A binder for this site has to cover a largely nonpolar stretch of β-strands while accommodating the charged and polar side chains scattered across it. The target is an OB domain-containing protein from unclassified Acidobacteriota, possibly one domain of it, and the binder is a nanobody (VHH). All structures are computed, and each effect reflects a predicted score for the interface rather than a measurement. Residues are numbered sequentially along each chain, not by an antibody scheme.

Target: MADDPIRGTRALAFLLMVTGILASASCYRLTATSIGSIVKDASRYNGETVTVWGTVKERIDLPQLKCYVLDDGTGTIAVSTTGPLPTVGEKVHTRGRVEQAFAIGSRKIVGVIEPPRPKPTPMRRPPHGAIPPN

Starting nanobody: EVQLQASGGGLVQAGGSLRLSCAASRSYTGIWLSGWYRQAPGKQRELVASISGNGDRDYPDSVKGRFAISRDNAENTVYLQMNSLKPEDTAVYYCNTGITFGKSFWGQGTQVTVSS

Backbone model:
């Protein structure tokens, strides 16, 4: 197994250590949920925190509405933010709560609400491998 | 700022047709939901047509088969084609467009009057 030019015992131990470190630290970011899945099954996702990844197609910066539209190739969704809006064309990886927020008759719209980004607590390192829910 | 301009109302005889337009001051790619409502004097406002971002359309039974909603994204405009008009269709018609997060925008009303 360890027949490359590196000494097999050291290479194997290093690989196992790196693999073990990654496994023990793996209580972190969820993979992105497809936007198409969220919009197709909005009632299932309503109130849940999701991670989405896509390209910004539009920015909406109005006194009563600040959001951007994200397209991941499976669908489009609006993302509400309190921070600066990303640039059209930018790829964005973001996390927020799904909200089923507007309806006309039986038709409904969902969006993702980013939480306000908290100020960093001075020099506190989060020791946990778990990210709190929103 | 989003502004909706509704137009196309007027006086028409029963059996006639009108086309209402609702022009938006900006376009919304694929995430907006639009509808037409009407309100006759002394009556509650009622939905008469809706269209989703992916083009799905809905109508109440009172207008199904007579009214058709459509959207032209190049013109940022939603239309209501009203055919076979009846005196009971007389009302002020309003367009509404919602984007997300509980935000929606309303157009001014446009009067439709159908004489018998």
């Amino acid at each position: 197994m360890a027949d490359d030019p590196i000494r097999g015992t050291r290479a194997l131990a290093f690989l196992l250590m790196v693999t073990g470190i990654l496994a023990s630290a793996s209580c972190y970011r969820l993979t992105a949920t497809s936007i198409g899945s969220i919009v197709k099954d909005a009632s299932r996702y309503n109130g849940e925190t999701v991670t989405v990844w896509g390209t910004v197609k539009e920015r909406i910066d109005l006194p009563q509405l600040k959001c951007y539209v994200l397209d991941d190739g499976t669908g489009t969704i609006a993302v509400s933010t309190t921070g600066p809006l990303p640039t059209v064309g930018e790829k964005v990886h973001t996390r927020g709560r799904v909200e089923q927020a507007f309806a006309i008759g039986s038709r409904k719209i969902v969006g993702v609400i980013e939480p306000p980004r908290p100020k960093p607590t001075p020099m506190r390192r989060p020791p946990h491998g778990a990210i709190p829910p929103n | 700022e989003v502004q909706l301009q509704a137009s196309g109302g007027g006086l028409v005889q029963a059996g006639g047709s009108l086309r209402l337009s609702c022009a938006a001051s900006r376009s919304y790619t694929g995430i907006w939901l639009s509808g037409w409502y009407r309100q006759a004097p002394g009556k509650q406002r009622e939905l008469v047509a809706s269209i989703s971002g992916n083009g799905d359309r809905d109508y109440p039974d009172s207008v199904k088969g007579r009214f058709a909603i459509s959207r032209d994204n190049a013109e940022n405009t939603v239309y209501l084609q009203m055919n076979s008009l009846k005196p009971e269709d007389t009302a002020v018609y309003y367009c509404n467009t919602g984007i997300t997060f509980g935000k929606s925008f309303w157009g001014q009303g446009t009067q439709v009057t159908v004489s018998s």

In the starting model, the binder's CDR1 lies near target Glu58 and Ile60, CDR2 faces target Ile104 and Arg107, and CDR3 reaches target Leu65 and Ala78. Every substitution is in the binder.

## Design 1

G98A with K103L ranks better than the starting design, and both are kept. In CDR3, Leu103 gives up the lysine's hydrogen bond to the backbone of target Gln64 but stays against Gln64 and Leu65, where an uncharged side chain may fit more comfortably. Ala98, like the glycine, makes only marginal contact.

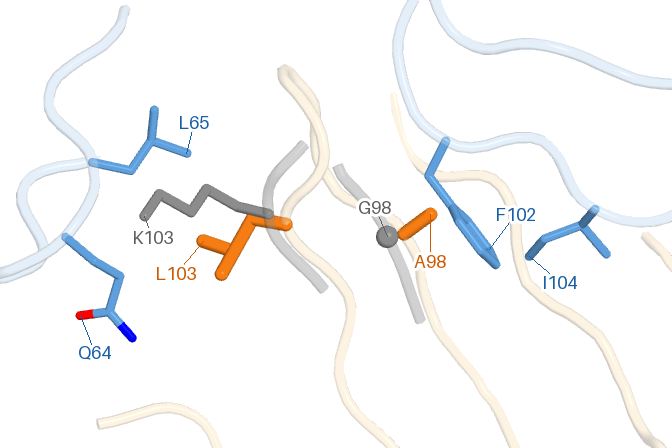
K103L and G98A near target Gln64, Leu65, Phe102 and Ile104, with old side chains gray, new ones orange and target residues blue. Dashes in these pictures mark polar contacts in a single prediction; the text goes by what most predictions agree on, which may be fewer bonds.

## Design 2

L33S with T100L is inferior by the score and is dropped. In CDR1, Ser33 retains target Ile104 but loses Arg107 and Ile109. The larger Leu100 adds target Gly111 to Ala78, while neighboring Phe101 loses target Ala78 and Val112. Either lost nonpolar coverage or crowding could be responsible.

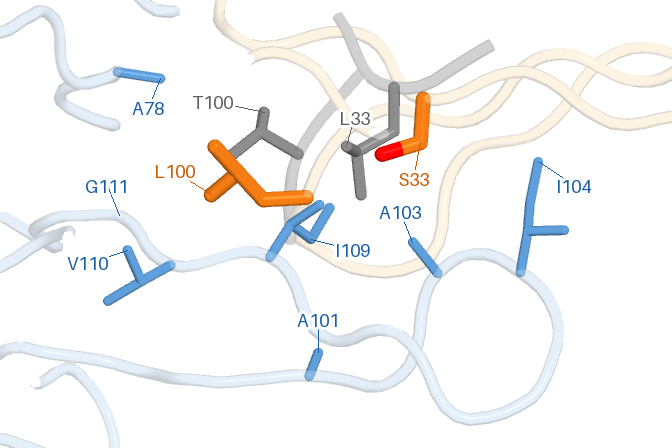
T100L and L33S with target Ala78, Ile104, Ile109 and Gly111.

## Design 3

With T29S, G30S, L33V and I99L, predicted binding is improved, and all four carry forward. Ser30 hydrogen-bonds to target Glu58 through both backbone and side chain, while Ser29 keeps one of the threonine's two bonds to it. Val33 still covers target Ile104 and Ile109, and Leu99 remains on target Leu65. No single substitution can be credited.

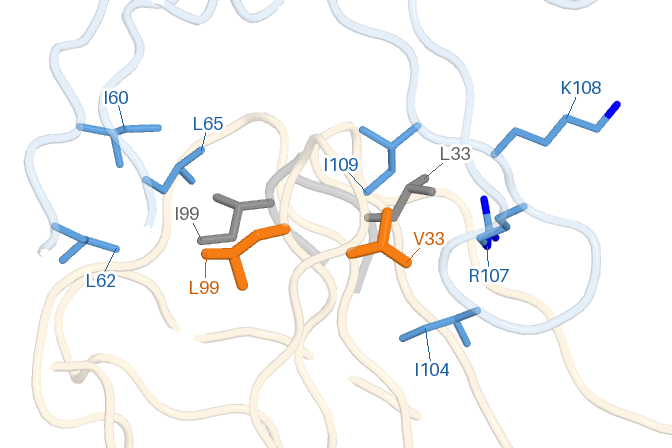
L33V and I99L with target Leu65, Ile104, Arg107 and Ile109.

## Design 4

S30K with D58W ranks far worse and is discarded. Lys30 replaces a serine bonded to target Glu58, and Trp58 puts a large ring at the edge of CDR2 near target Arg107. The model cannot place this binder reliably, so contacts offer no explanation.

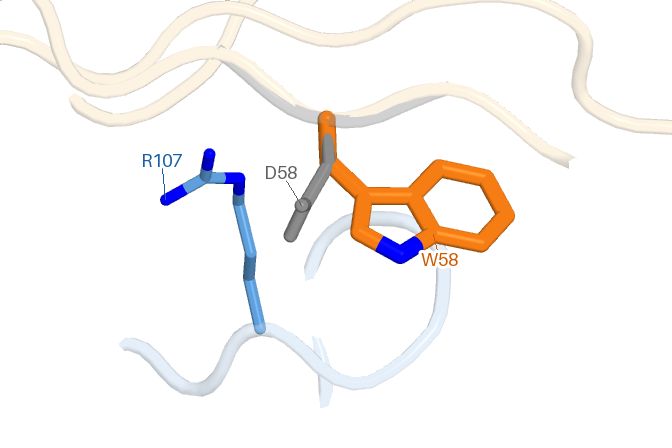
D58W near target Arg107, with the variant laid onto the earlier design's pose.

## Design 5

The combination of S29V, S30D, S34T and L103E is predicted to be very harmful and is not kept. Positions 29 and 30 lose their hydrogen bonds to target Glu58, and Asp30 brings a like charge into that region. Glu103 abandons target Leu65, a poor partner for a carboxylate. Position 34 contributes little contact before or after.

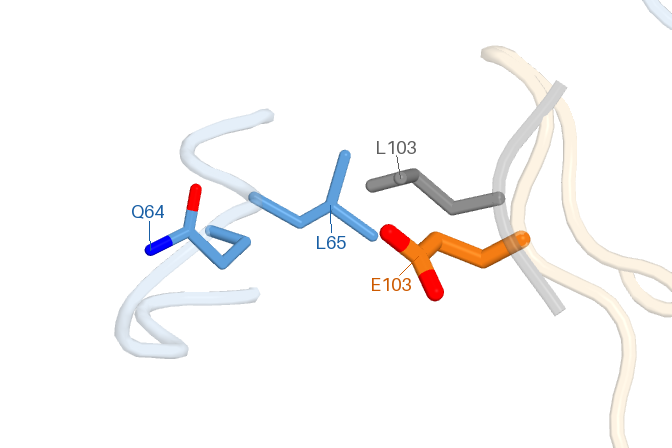
L103E beside target Gln64 and Leu65.

## Design 6

S50Y with S52Y ranks worse than the best design so far, which stands. The CDR2 tyrosines lie against target Ile104 and Arg107, respectively, but Ser50's hydrogen bond to Arg107 disappears. Framework residues Tyr37 and Leu47 also lose target Ile104, suggesting that the rings displace existing contacts.

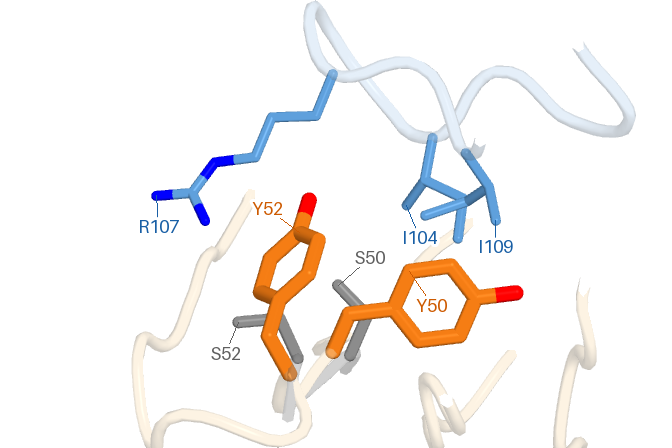
S52Y and S50Y with target Ile104, Arg107 and Ile109.

## Design 7

S50V with D56E leaves predicted binding essentially unchanged, and neither is adopted. Val50 trades the hydrogen bond to target Arg107 for nonpolar contact with Ile104 and Arg107. Glu56 forms a salt bridge with that arginine in place of a backbone hydrogen bond. The two arrangements appear roughly equivalent.

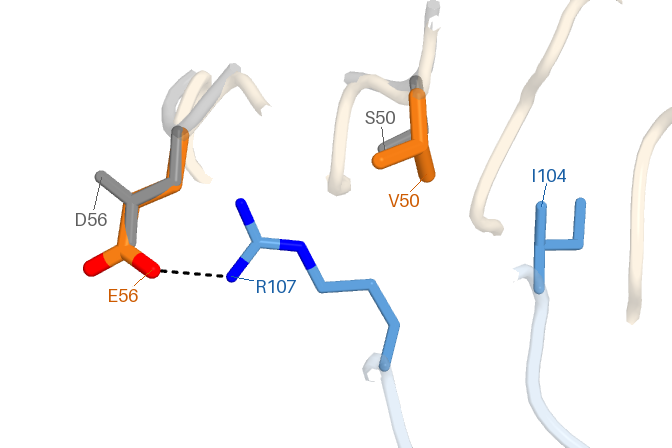
S50V and D56E with target Ile104 and Arg107.

## Design 8

T100P is superior by the score and is retained. Proline contacts target Ala78 and Ile109 just as threonine does, so new partners do not explain the gain. Its ring may hold CDR3 in a suitable shape, and it removes a hydroxyl from a nonpolar patch.

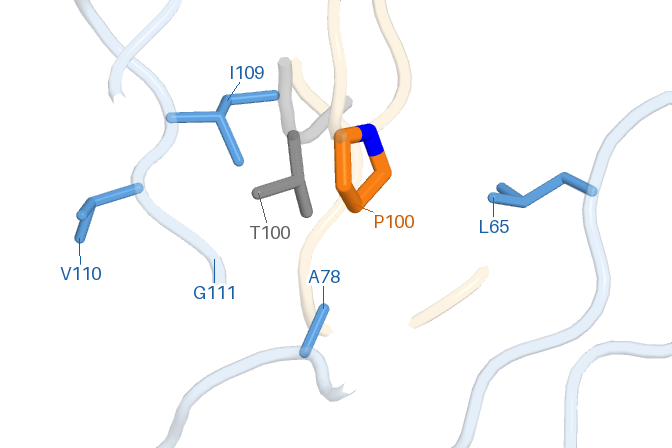
T100P with target Leu65, Ala78 and Ile109.

## Design 9

S29D reduces predicted binding, so serine stays. Aspartate replaces a hydrogen bond to target Glu58 with a nearby negative charge, and binder Ser30 loses its backbone bond to the same glutamate. Repulsion is the likely cause.

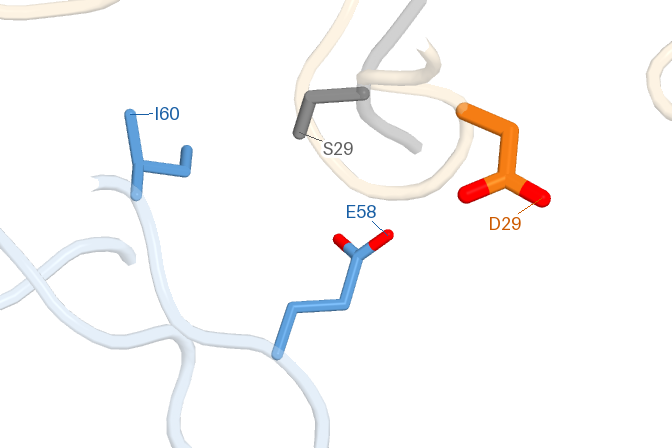
S29D beside target Glu58 and Ile60.

## Design 10

D56H with R57S is predicted to be harmless but brings no gain, and is set aside. His56 keeps the backbone hydrogen bond to target Arg107 and adds another through its side chain, while binder Asp58 gains a salt bridge there. Position 57 remains peripheral. Extra polar bonds to this arginine seem to add little.

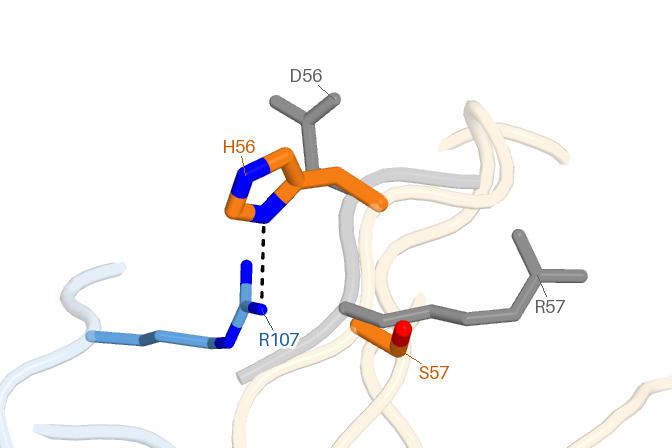
D56H and R57S near target Arg107.

## Design 11

Together, S30R, W32V, P100T and S104Y rank far worse, and none is kept. Arg30 scarcely reaches target Glu58 despite its opposite charge, and both serine positions lose their bonds to that residue. Val32 withdraws from the target, and Thr100 undoes the gain of design 8. Tyr104's new hydrogen bonds to the backbone of target Phe102 and Ala103 do not compensate.

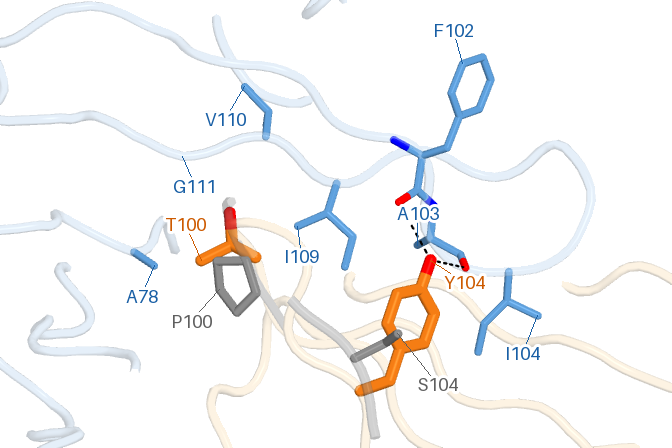
P100T and S104Y with target Ala78, Phe102, Ala103 and Ile109.

## Design 12

F101S sharply reduces predicted binding and is rejected. The CDR3 phenylalanine fills a site formed by target Leu65, Ala78, Ser80, Glu99, Gly111, Val112 and Ile113, whereas serine only grazes Leu65. This isolated loss points to the buried ring as a main anchor.

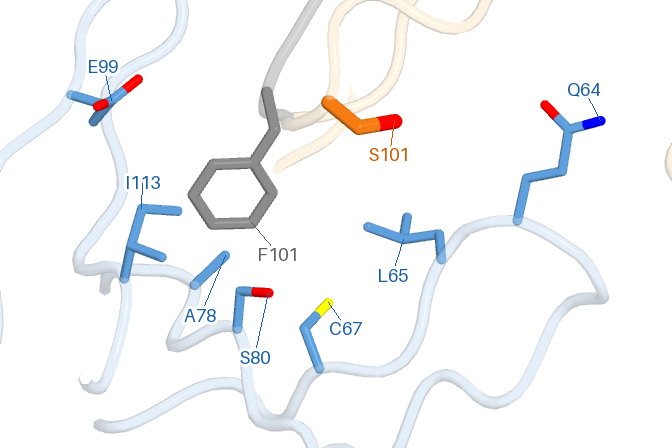
F101S with target Leu65, Ala78, Ser80, Glu99 and Ile113.

## Design 13

G35Q ranks worse, and glycine remains. Glutamine makes fuller contact with target Ile104, but binder Ala98 loses that residue and Val33 shifts from target Ala103 to Arg107. The glycine probably leaves room for Ile104 to settle among its neighbors.

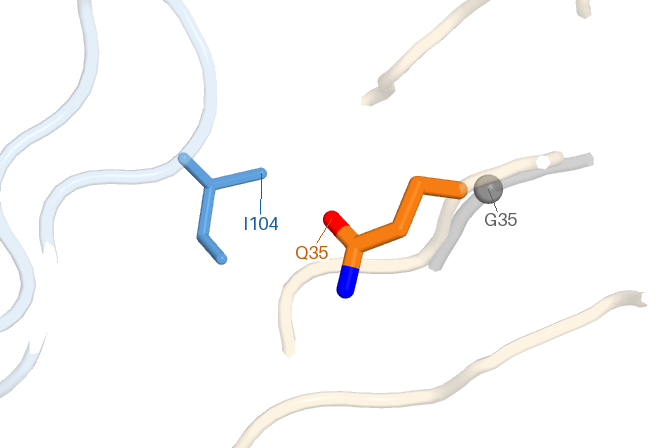
G35Q beside target Ile104.

## Design 14

The set S30H, D58Q, F101S and L103Q is far inferior by the score and is discarded. No dependable binding geometry emerges, so the new contacts are unknown. F101S causes a large loss by itself, which leaves the effects of the other three unresolved.

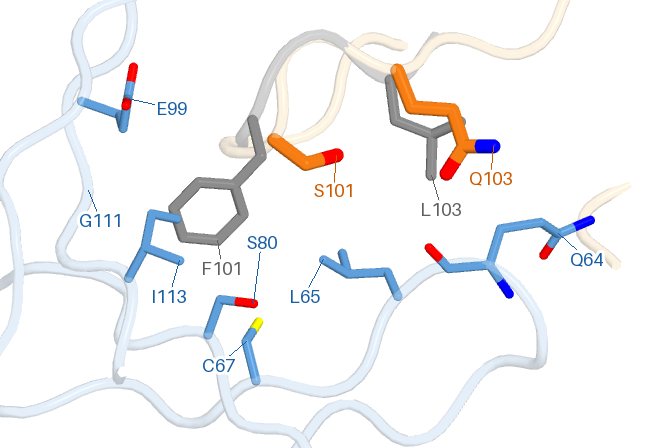
F101S and L103Q with target Gln64, Leu65, Ser80 and Ile113.

## Design 15

R26L with S104L is predicted to be harmful and is dropped. In CDR1, Leu26 gains firm contact with target Leu62, but framework Val2 loses it. Leu104 only brushes target Ala103 and Ile104, where serine has no lasting contact. These small shifts do not clearly explain the result.

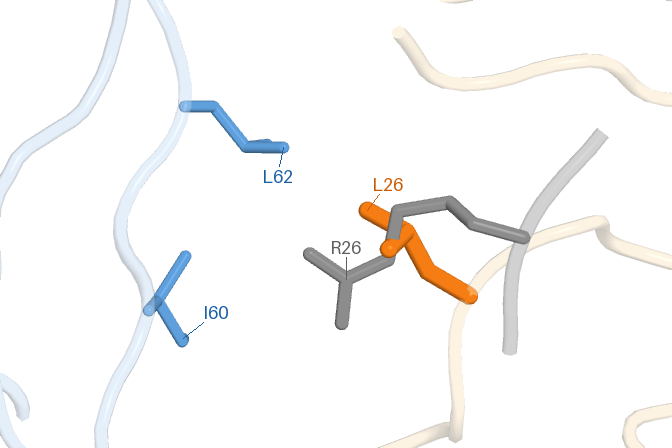
R26L near target Ile60 and Leu62.

## Design 16

With S30N, predicted binding is about unchanged, and serine is kept. Asparagine loses both hydrogen bonds to target Glu58 at little apparent cost. Their loss alone is therefore unlikely to explain the large drops in designs that alter position 30 alongside others.

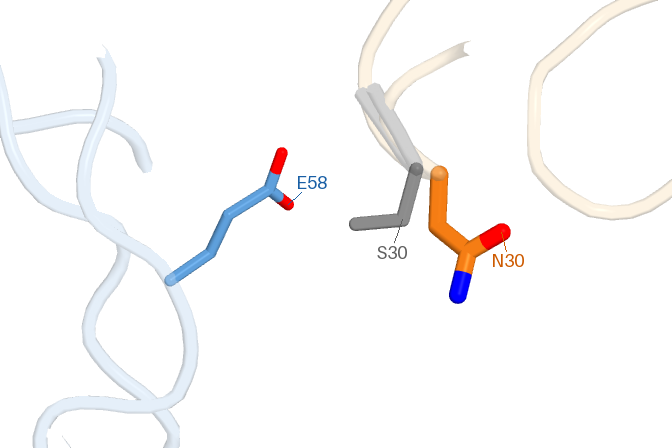
S30N near target Glu58.

## Design 17

R26V with W32F ranks better, and both are adopted. Val26 rests against target Leu62 and Phe32 against Ile60, residues that the arginine and tryptophan only skim. Binder Ser29 also gains target Ile60, and Phe105 gains target Gln64. Smaller nonpolar side chains may let CDR1 sit closer, though the two effects are not separated.

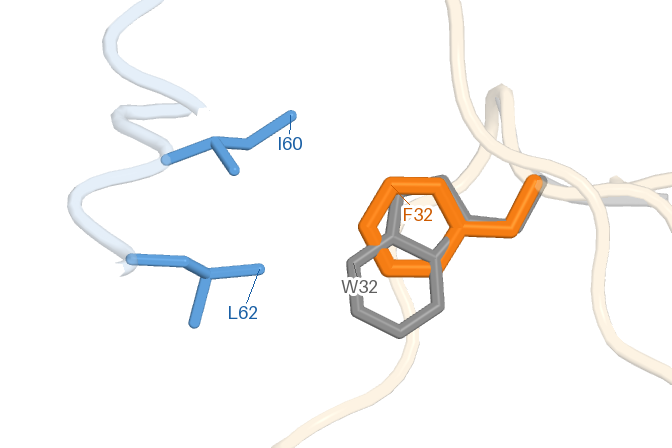
W32F with target Ile60 and Leu62.

## The final design and the target's preferences

Design 17 is the best overall, ranking far better than the start with a confidently predicted interface. It carries R26V, T29S, G30S, W32F, L33V, G98A, I99L, T100P and K103L.

Final nanobody: EVQLQASGGGLVQAGGSLRLSCAASVSYSSIFVSGWYRQAPGKQRELVASISGNGDRDYPDSVKGRFAISRDNAENTVYLQMNSLKPEDTAVYYCNTALPFGLSFWGQGTQVTVSS

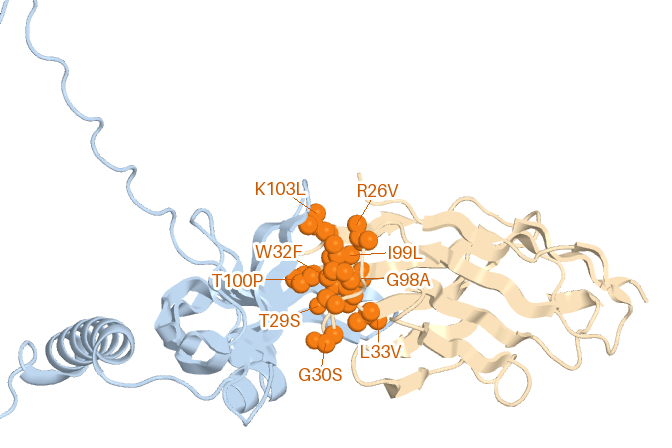
The final complex, with the target pale blue, the binder pale orange and side chains that differ from the start as orange spheres.

The predictions favor a closely fitted nonpolar surface centered on CDR3. The clearest evidence is for a large hydrophobic ring at binder position 101, between target Leu65 and Ile113, and for proline at 100, over target Ala78 and Ile109. Support is less direct for leucines at 99 and 103 against target Leu65, Val33 and Ala98 around target Ile104, and Val26 and Phe32 on target Leu62 and Ile60.

Near target Glu58, the predictions favor small, neutral polar residues at binder positions 29 and 30, while target Arg107 tolerates several arrangements at 50 and 56. They disfavor a negative charge at 29, a small polar residue at 101, and added bulk around target Ile104, whether glutamine at 35 or paired tyrosines at 50 and 52.